Client: The target is 2-polyprenyl-3-methyl-5-hydroxy-6-metoxy-1,4-benzoquinol methylase from a Dehalococcoidia bacterium, possibly just one domain.

Target sequence: MQHNNSPTDPGYREFLSRLKNQMTPYLIPGQTGLDYGSGPGPTLSLMLESEGYRMEIFDPIFAKHKENLDKLYDFVVSTETVEHFTKPNEDFQLLHDLVRPGGLIGIMTSILYEGINFEDWYYRLDPTHMSFYRPRTMEFVADQWNLESSSPSENIYIFRKPVG

Starting minibinder: MVSREELVERLEKALEELEEENGGEVSGRIEITEDGQIVIRIRAGLKKGVKEFLEERLEALAKVDMSLEEKAQKVLNVIRMMRR

This is the structural model for those sequences.
């Protein structure tokens, strides 16, 4: 489903709030976060900043701030981004390395649940989508990078890096 | 309206459950100061990394303009998130 990525678009803000609202109960204002794959807006980071979080952004097209990939964050949010990963092992390794011990990675992407007809699935039909994720795929990511995972809502996964 | 004593009890119960999962023996105590800050005073059962993580969150909450009930809920959420 296409969204108007404008920071003022109410529909897009509501869509992004689905991830934000699953993350913020576990976050404390003043903490630092990275919006990975922030897009042309960046809408989610602005919403989080309005709630008191210190946000940085990175997007390989719209916000190529590579210096923001050399920091550690209390949390990372990534919406509608992981489906564009062309080197998933390297890309997830980067996400893992960006978060402090005990920190969170929140991912929102359309998940291919059992019962969905892949050939008719609108997410597959977008030519920019290079990777598709099933619940089992997300469990593999959690196992591969030693993360605790949960899916508190449809199309949302939250990973936690162990404290140590 | 939830009393301070009830908030302390909820937080201490959650902390005890976390300590049990981590093999702890003596649980920390939760205190709410006169100015409404949440403090963990004795935490002999928590792993060092867990202790430091919780202390950092409590320090961050001390700087936030938030009601005591909201702060207690945040601490509860964080403690429960660290459980499996």
């Amino acid at each position: 489903m296409q969204h108007n990525n404008s920071p003022t678009d109410p529909g897009y803000r509501e869509f992004l709030s689905r991830l934000k609202n699953q993350m913020t109960p576990y976050l404390i204002p003043g903490q630092t976060g990275l919006d990975y794959g922030s897009g042309p807006g960046p809408t989610l980071s602005l919403m989080l900043e309005s709630e008191g979080y210190r946000m940085e952004i990175f997007d390989p097209i719209f916000a190529k701030h590579k210096e923001n990939l050399d920091k550690l964050y209390d949390f990372v949010v990534s919406t509608e981004t992981v489906e564009h990963f062309t080197k998933p092992n390297e890309d997830f390794q980067l996400l893992h390395d960006l978060v402090r011990p005990g920190g969170l990675i929140g991912i929102m992407t359309s998940i291919l649940y059992e019962g969905i007809n892949f050939e008719d699935w609108y997410y597959r039909l977008d030519p920019t989508h290079m990777s598709f994720y099933r619940p089992r795929t997300m469990e593999f990511v959690a196992d591969q990078w030693n993360l605790e995972s949960s899916s508190p809502s449809e199309n949302i996964y939250i990973f936690r890096k162990p404290v140590g | 309206m939830v009393s301070r004593e009830e908030l302390v009890e909820r937080l201490e119960k959650a902390l005890e459950e976390l300590e049990e999962e981590n093999g702890g023996e003596v649980s920390g105590r939760i205190e709410i100061t006169e100015d409404g800050q949440i403090v963990i005073r004795i935490r002999a059962g928590l792993k060092k990394g867990v202790k430091e993580f919780l202390e950092e969150r409590l320090e961050a909450l001390a700087k936030v303009d938030m009601s005591l009930e909201e702060k207690a809920q945040k601490v509860l959420n964080v403690i429960r998130m660290m459980r499996r």

Consultant: Every structure and binding outcome here is computed, and none is measured.

Client: Take Val50Thr/Glu56Thr/Leu61His, all in binder helix 2. Val50 grazes the target's Val163, Glu56 forms a salt bridge with its Arg100, and Leu61 rests against its Ile28. Is this mutant predicted to bind more weakly or more strongly than the start?

Consultant: Far more weakly, by prediction, with no reliable bound structure. Threonine cannot keep the salt bridge, and histidine brings polarity to a hydrophobic contact, so either could be responsible.

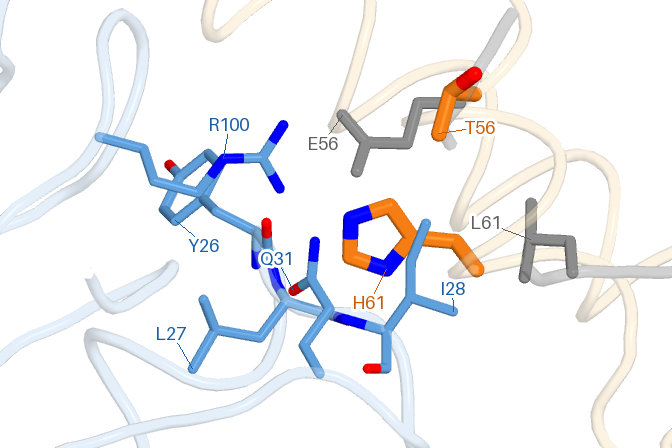
Glu56Thr and Leu61His overlaid on the starting pose near target Ile28 and Arg100, with old side chains gray, new ones orange and target residues blue. In every panel, a dashed line is a polar contact in that particular model; only those that persist from model to model count as bonds in the text.

Client: In Leu61Lys/Arg84Tyr, Leu61 again lies against target Ile28, while Arg84, ending the binder chain, brushes target Glu148. Is this expected to be a stronger binder?

Consultant: No, it's predicted to be far weaker, and no convincing complex emerges. Charge beside Ile28 is plausibly costly, though the tyrosine may contribute.

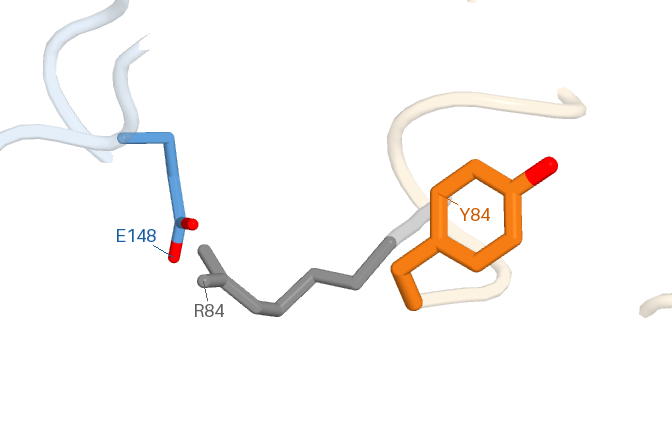
Arg84Tyr overlaid on the starting pose beside target Glu148.

Client: Ala60, in helix 2, touches target Ile28, and Val64, in the following loop, touches target Pro29. Does Ala60Ile/Val64Ala make a better binder, as modelled?

Consultant: No, a much worse one in the predictions, which cannot place it confidently. Branched isoleucine might crowd Ile28, or alanine might leave Pro29 poorly covered. The starting design remains the running best.

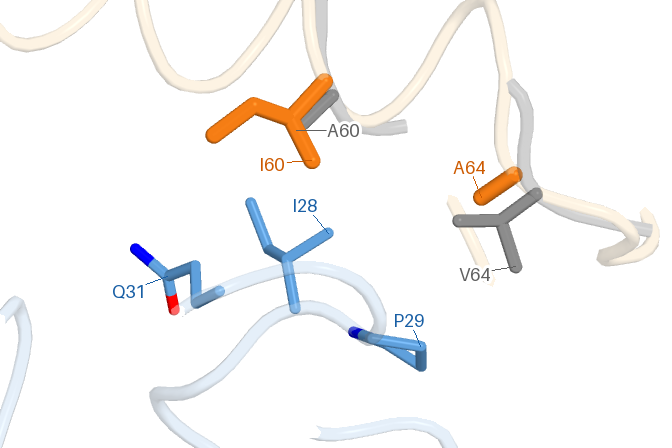
Ala60Ile and Val64Ala near target Ile28, Pro29 and Gln31.

Client: Next is Val64Tyr/Val78Tyr. Val64 meets target Pro29, and Val78, in helix 3, just reaches target Tyr26. Is it predicted to be weaker or stronger than the running best?

Consultant: Much weaker, most likely, and the modelled binding mode is uncertain. One or both aromatic rings may be too bulky for the space a valine occupies.

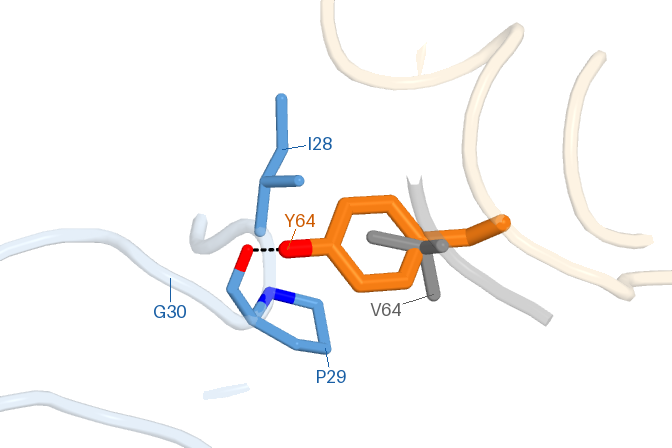
Val64Tyr beside target Ile28, Pro29 and Gly30.

Client: Val78Ile/Arg83Ala changes helix 3, where Val78 skims target Tyr26 and Arg83 has no lasting target contact. Is this mutant computed to be stronger?

Consultant: Yes, it's predicted to be stronger, and it becomes the running best, with both mutations carried forward. Ile78 nestles against target Tyr26 and Ile28, while Ala83 stays clear. Isoleucine's extra carbon probably fills a small hydrophobic gap, although its effect isn't separated from Ala83's.

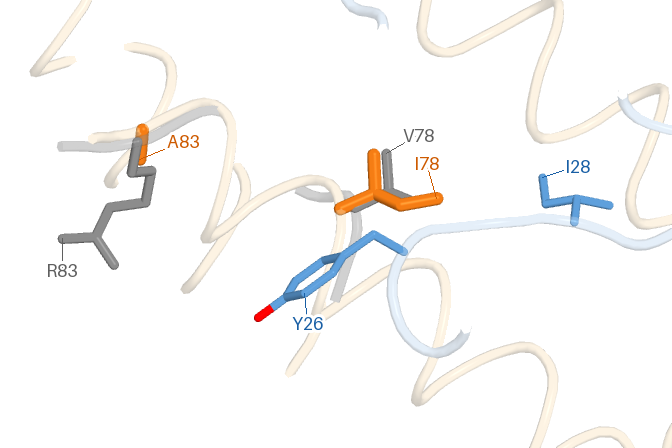
Val78Ile and Arg83Ala, shown with target Tyr26 and Ile28.

Client: Arg57, in helix 2, leans on target Ile28, and Arg84 lightly touches target Glu148 and Arg160. Does Arg57Asn/Arg84Met improve predicted binding?

Consultant: No, the prediction is about the same, so neither is kept. Asn57 still meets Ile28 and hydrogen-bonds to target Gln31, while Met84 only grazes Glu148. Neither arginine seems essential, though gains and losses could be cancelling.

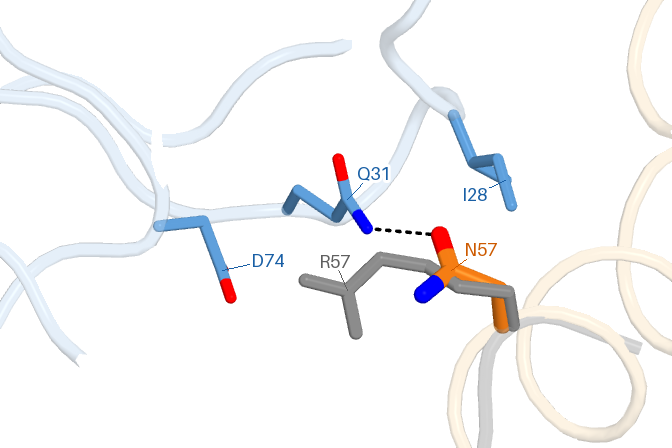
Arg57Asn among target Ile28, Gln31 and Asp74.

Client: Consider Val50Asn/Leu61Val/Arg84Glu. In the running best, Val50 sits against target Val163, Leu61 against Ile28, and Arg84 at the fringe by Glu148 and Arg160. Would the modelled binding weaken or strengthen?

Consultant: It's expected to weaken. Asn50 only skims Val163 and Arg160, Val61 still reaches Ile28, and Glu84 has no stable contact. The binder's Ile78 also loses its packing on target Tyr26. Thinner hydrophobic contact may explain the drop, but no single mutation can be blamed.

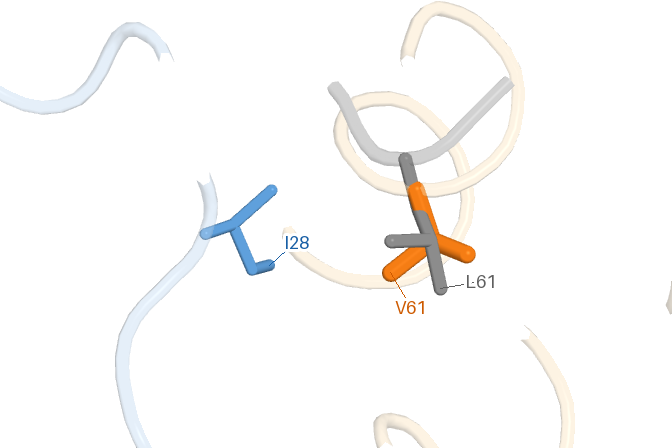
Leu61Val beside target Ile28.

Client: What about Lys74Phe/Met81Tyr/Arg84Glu? In helix 3, Lys74 hydrogen-bonds to the backbone of target Thr24 and Leu27, and Met81 lies against target Tyr26, Leu104 and Arg160. Arg84 brushes Glu148 and Arg160. Is it predicted to be a stronger binder?

Consultant: No, it's computed to be far weaker, with no trustworthy placement on the target. Phenylalanine's side chain cannot donate lysine's hydrogen bonds, and a rigid tyrosine may not fit where flexible methionine does. Glu84 could add to the loss.

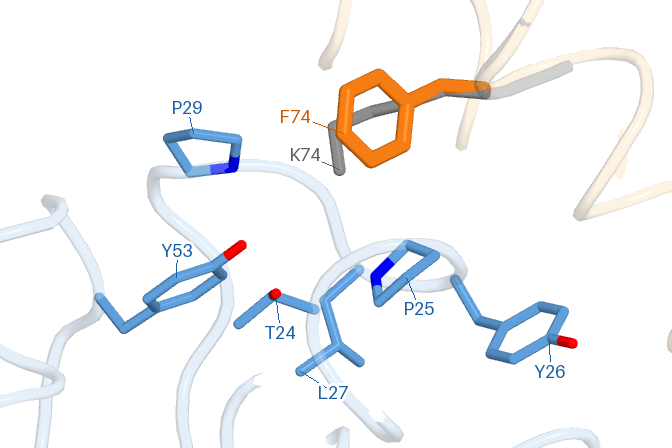
Lys74Phe overlaid on the running best's pose near target Thr24, Leu27 and Tyr53.

Client: Now Phe53Leu/Lys74Ile/Asn77Gln. Phe53, in helix 2, covers target Gly102 and Val163. Lys74 bonds to the Thr24 and Leu27 backbone, and Asn77, also in helix 3, bonds to the Pro25 backbone and touches Tyr26. Is this expected to make a better binder?

Consultant: No, the predicted binding is much worse, again without a credible complex. Both mutants lacking Lys74 fare badly, suggesting its backbone bonds matter. However, leucine also removes a broad ring, and the longer glutamine may misplace its amide.

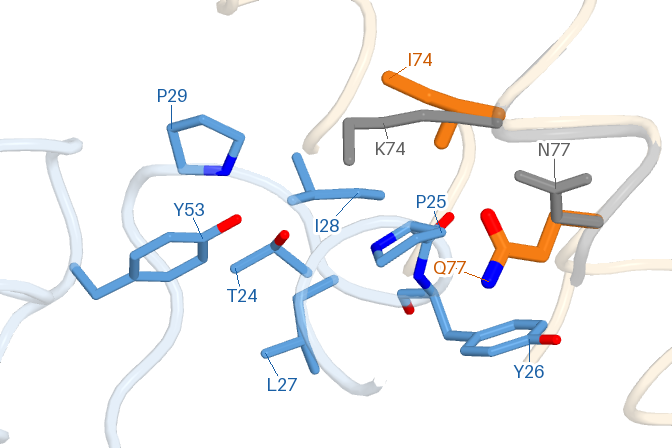
Lys74Ile and Asn77Gln overlaid on the running best's pose along target Thr24 to Pro29.

Client: Lys47Ser/Gly49Glu/Lys51Arg covers the start of helix 2 and the preceding loop. Gly49 grazes target Val163, and neither lysine holds a target contact. Is it predicted to bind more weakly or more strongly?

Consultant: More strongly, by prediction, so all three mutations enter the new running best. Glu49 rests against target Gly164, while Ser47 and Arg51 make no steady contact. Glutamate adds contact surface and generally suits a helix start better than glycine, but the other two might help indirectly.

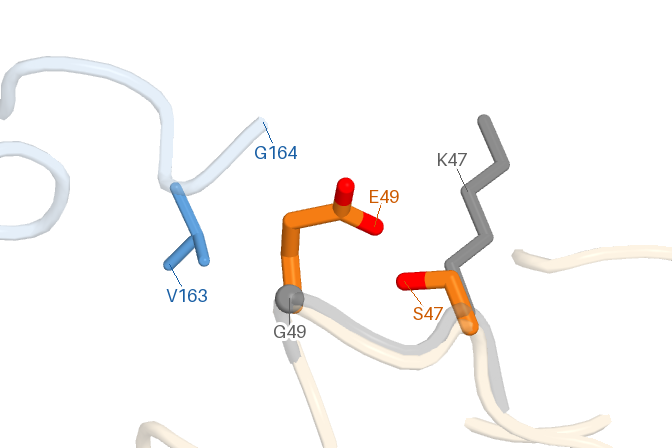
Gly49Glu and Lys47Ser, shown with target Val163 and Gly164.

Client: With Glu56Tyr/Val64Ile, Glu56 starts out paired with target Arg100, and Val64 against Pro29. Is this mutant expected to be stronger?

Consultant: No, it's predicted to be far weaker. Ile64 still meets Pro29, but Tyr56 finds no stable partner. The lost salt bridge is the likelier cause, though it isn't changed alone.

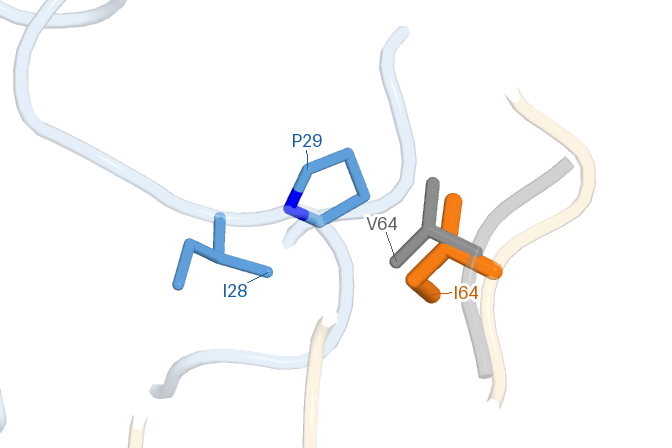
Val64Ile beside target Ile28 and Pro29.

Client: Glu9, in helix 1, has no regular contact with the target, and Ala60 touches target Ile28. Does Glu9Arg/Ala60Glu make the binder better, as modelled?

Consultant: No, it's essentially unchanged in the predictions, and isn't kept. Arg9 stays out of the interface. Glu60 meets target Ile28 and Gln31 and hydrogen-bonds to Gln31, but also approaches the negative Asp74. Repulsion may offset the new bond.

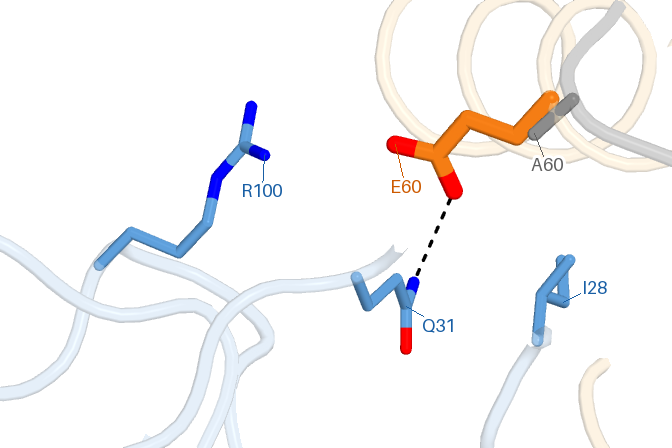
Ala60Glu near target Ile28, Gln31 and Arg100.

Client: Take Ala60Glu/Asp65Glu/Leu76Ala. Ala60 rests on target Ile28, while Asp65, in the loop, and Leu76, in helix 3, lack steady target contacts. Is it computed to be weaker or stronger than the running best?

Consultant: Probably neither; the predictions are roughly equal. Glu60 again touches Ile28 and bonds to Gln31 near Asp74, while Glu65 and Ala76 stay uninvolved. The binder's Glu49 gains packing on target Val163, and Ile78 on Ile28, without evident benefit. Position 60 seems to have room for a longer, flexible side chain.

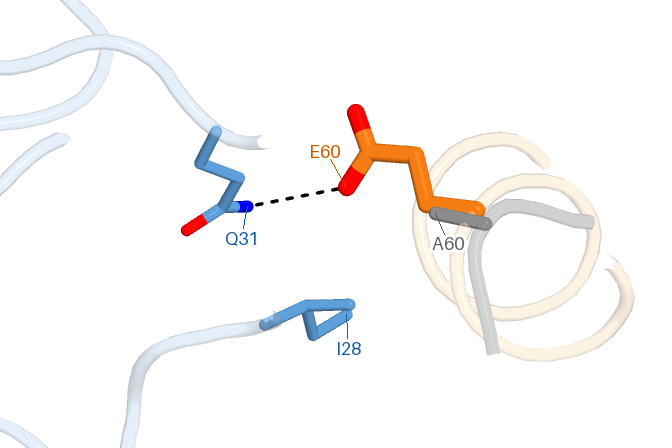
Ala60Glu beside target Ile28 and Gln31.

Client: In Val64Leu/Arg84Ser, Val64 begins against target Pro29, and Arg84 just reaches Glu148 and Arg160. Is this predicted to be a stronger binder?

Consultant: No, it's expected to bind about as well, leaving the running best in place. Leu64 keeps the Pro29 contact, Ser84 makes no lasting one, and the binder's Ala60 slips off Ile28. Position 64 seems to accept a slightly larger aliphatic residue, which strengthens the suspicion about Glu56Tyr.

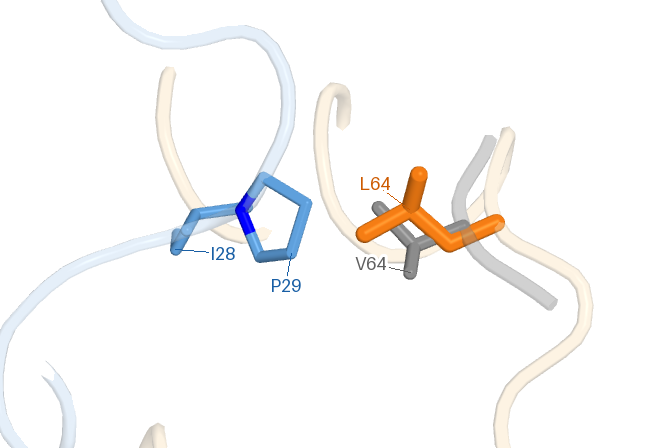
Val64Leu next to target Ile28 and Pro29.

Client: For Glu56Ile/Met81Leu, Glu56 holds the salt bridge to target Arg100, and Met81 lies against Tyr26, Leu104 and Arg160. Is this expected to improve the binder?

Consultant: No, it's predicted to be worse. Leu81 keeps those neighbours, with a backbone hydrogen bond to Arg160, but Ile56 has no steady partner. The binder's Glu49 also loses Gly164, and Ala60 loses Ile28. Perhaps the salt bridge helps seat helix 2, although Leu81 can't be cleared.

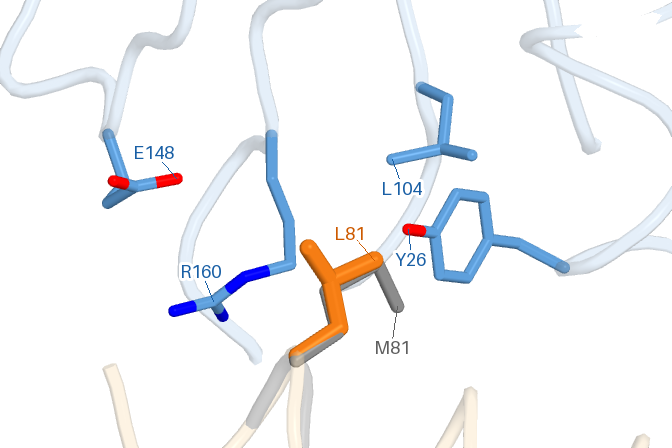
Met81Leu among target Tyr26, Leu104, Glu148 and Arg160.

Client: Which design is best overall?

Consultant: The one carrying Lys47Ser/Gly49Glu/Lys51Arg/Val78Ile/Arg83Ala. It's predicted to bind far better than the start, with a confidently modelled interface.

Final sequence: MVSREELVERLEKALEELEEENGGEVSGRIEITEDGQIVIRIRAGLSKEVREFLEERLEALAKVDMSLEEKAQKVLNIIRMMAR

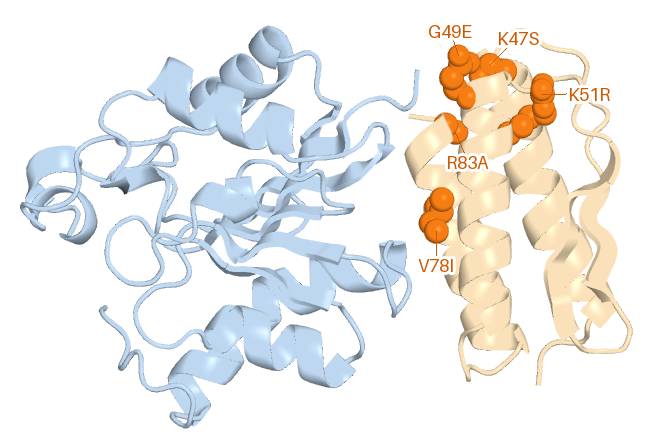
The final complex, with the target pale blue, the binder pale orange and side chains that differ from the start as orange spheres.

Client: So what does this target want from a binder?

Consultant: The predictions favor hydrophobic cover for the target's Tyr26, Ile28 and Pro29. On the binder, that means Ile78 and Met81 at Tyr26, Leu61 with Ala60 and Arg57 at Ile28, and valine or leucine at 64 with Met66 at Pro29. Phe53 covers target Gly102 and Val163, and Glu49 extends the contact to Gly164.

They also favor keeping the binder's polar anchors: Glu56 for target Arg100, and Lys74 and Asn77 for the backbone of target Thr24, Pro25 and Leu27. Binder positions 57, 60 and 84 tolerate some substitutions without a predicted gain.

The changes to avoid are removing the charge at 56, making 74 hydrophobic, putting polar or charged residues at 61, and placing tyrosine at 64, 78 or 81. Each appears only alongside other mutations, so its individual cost remains an inference.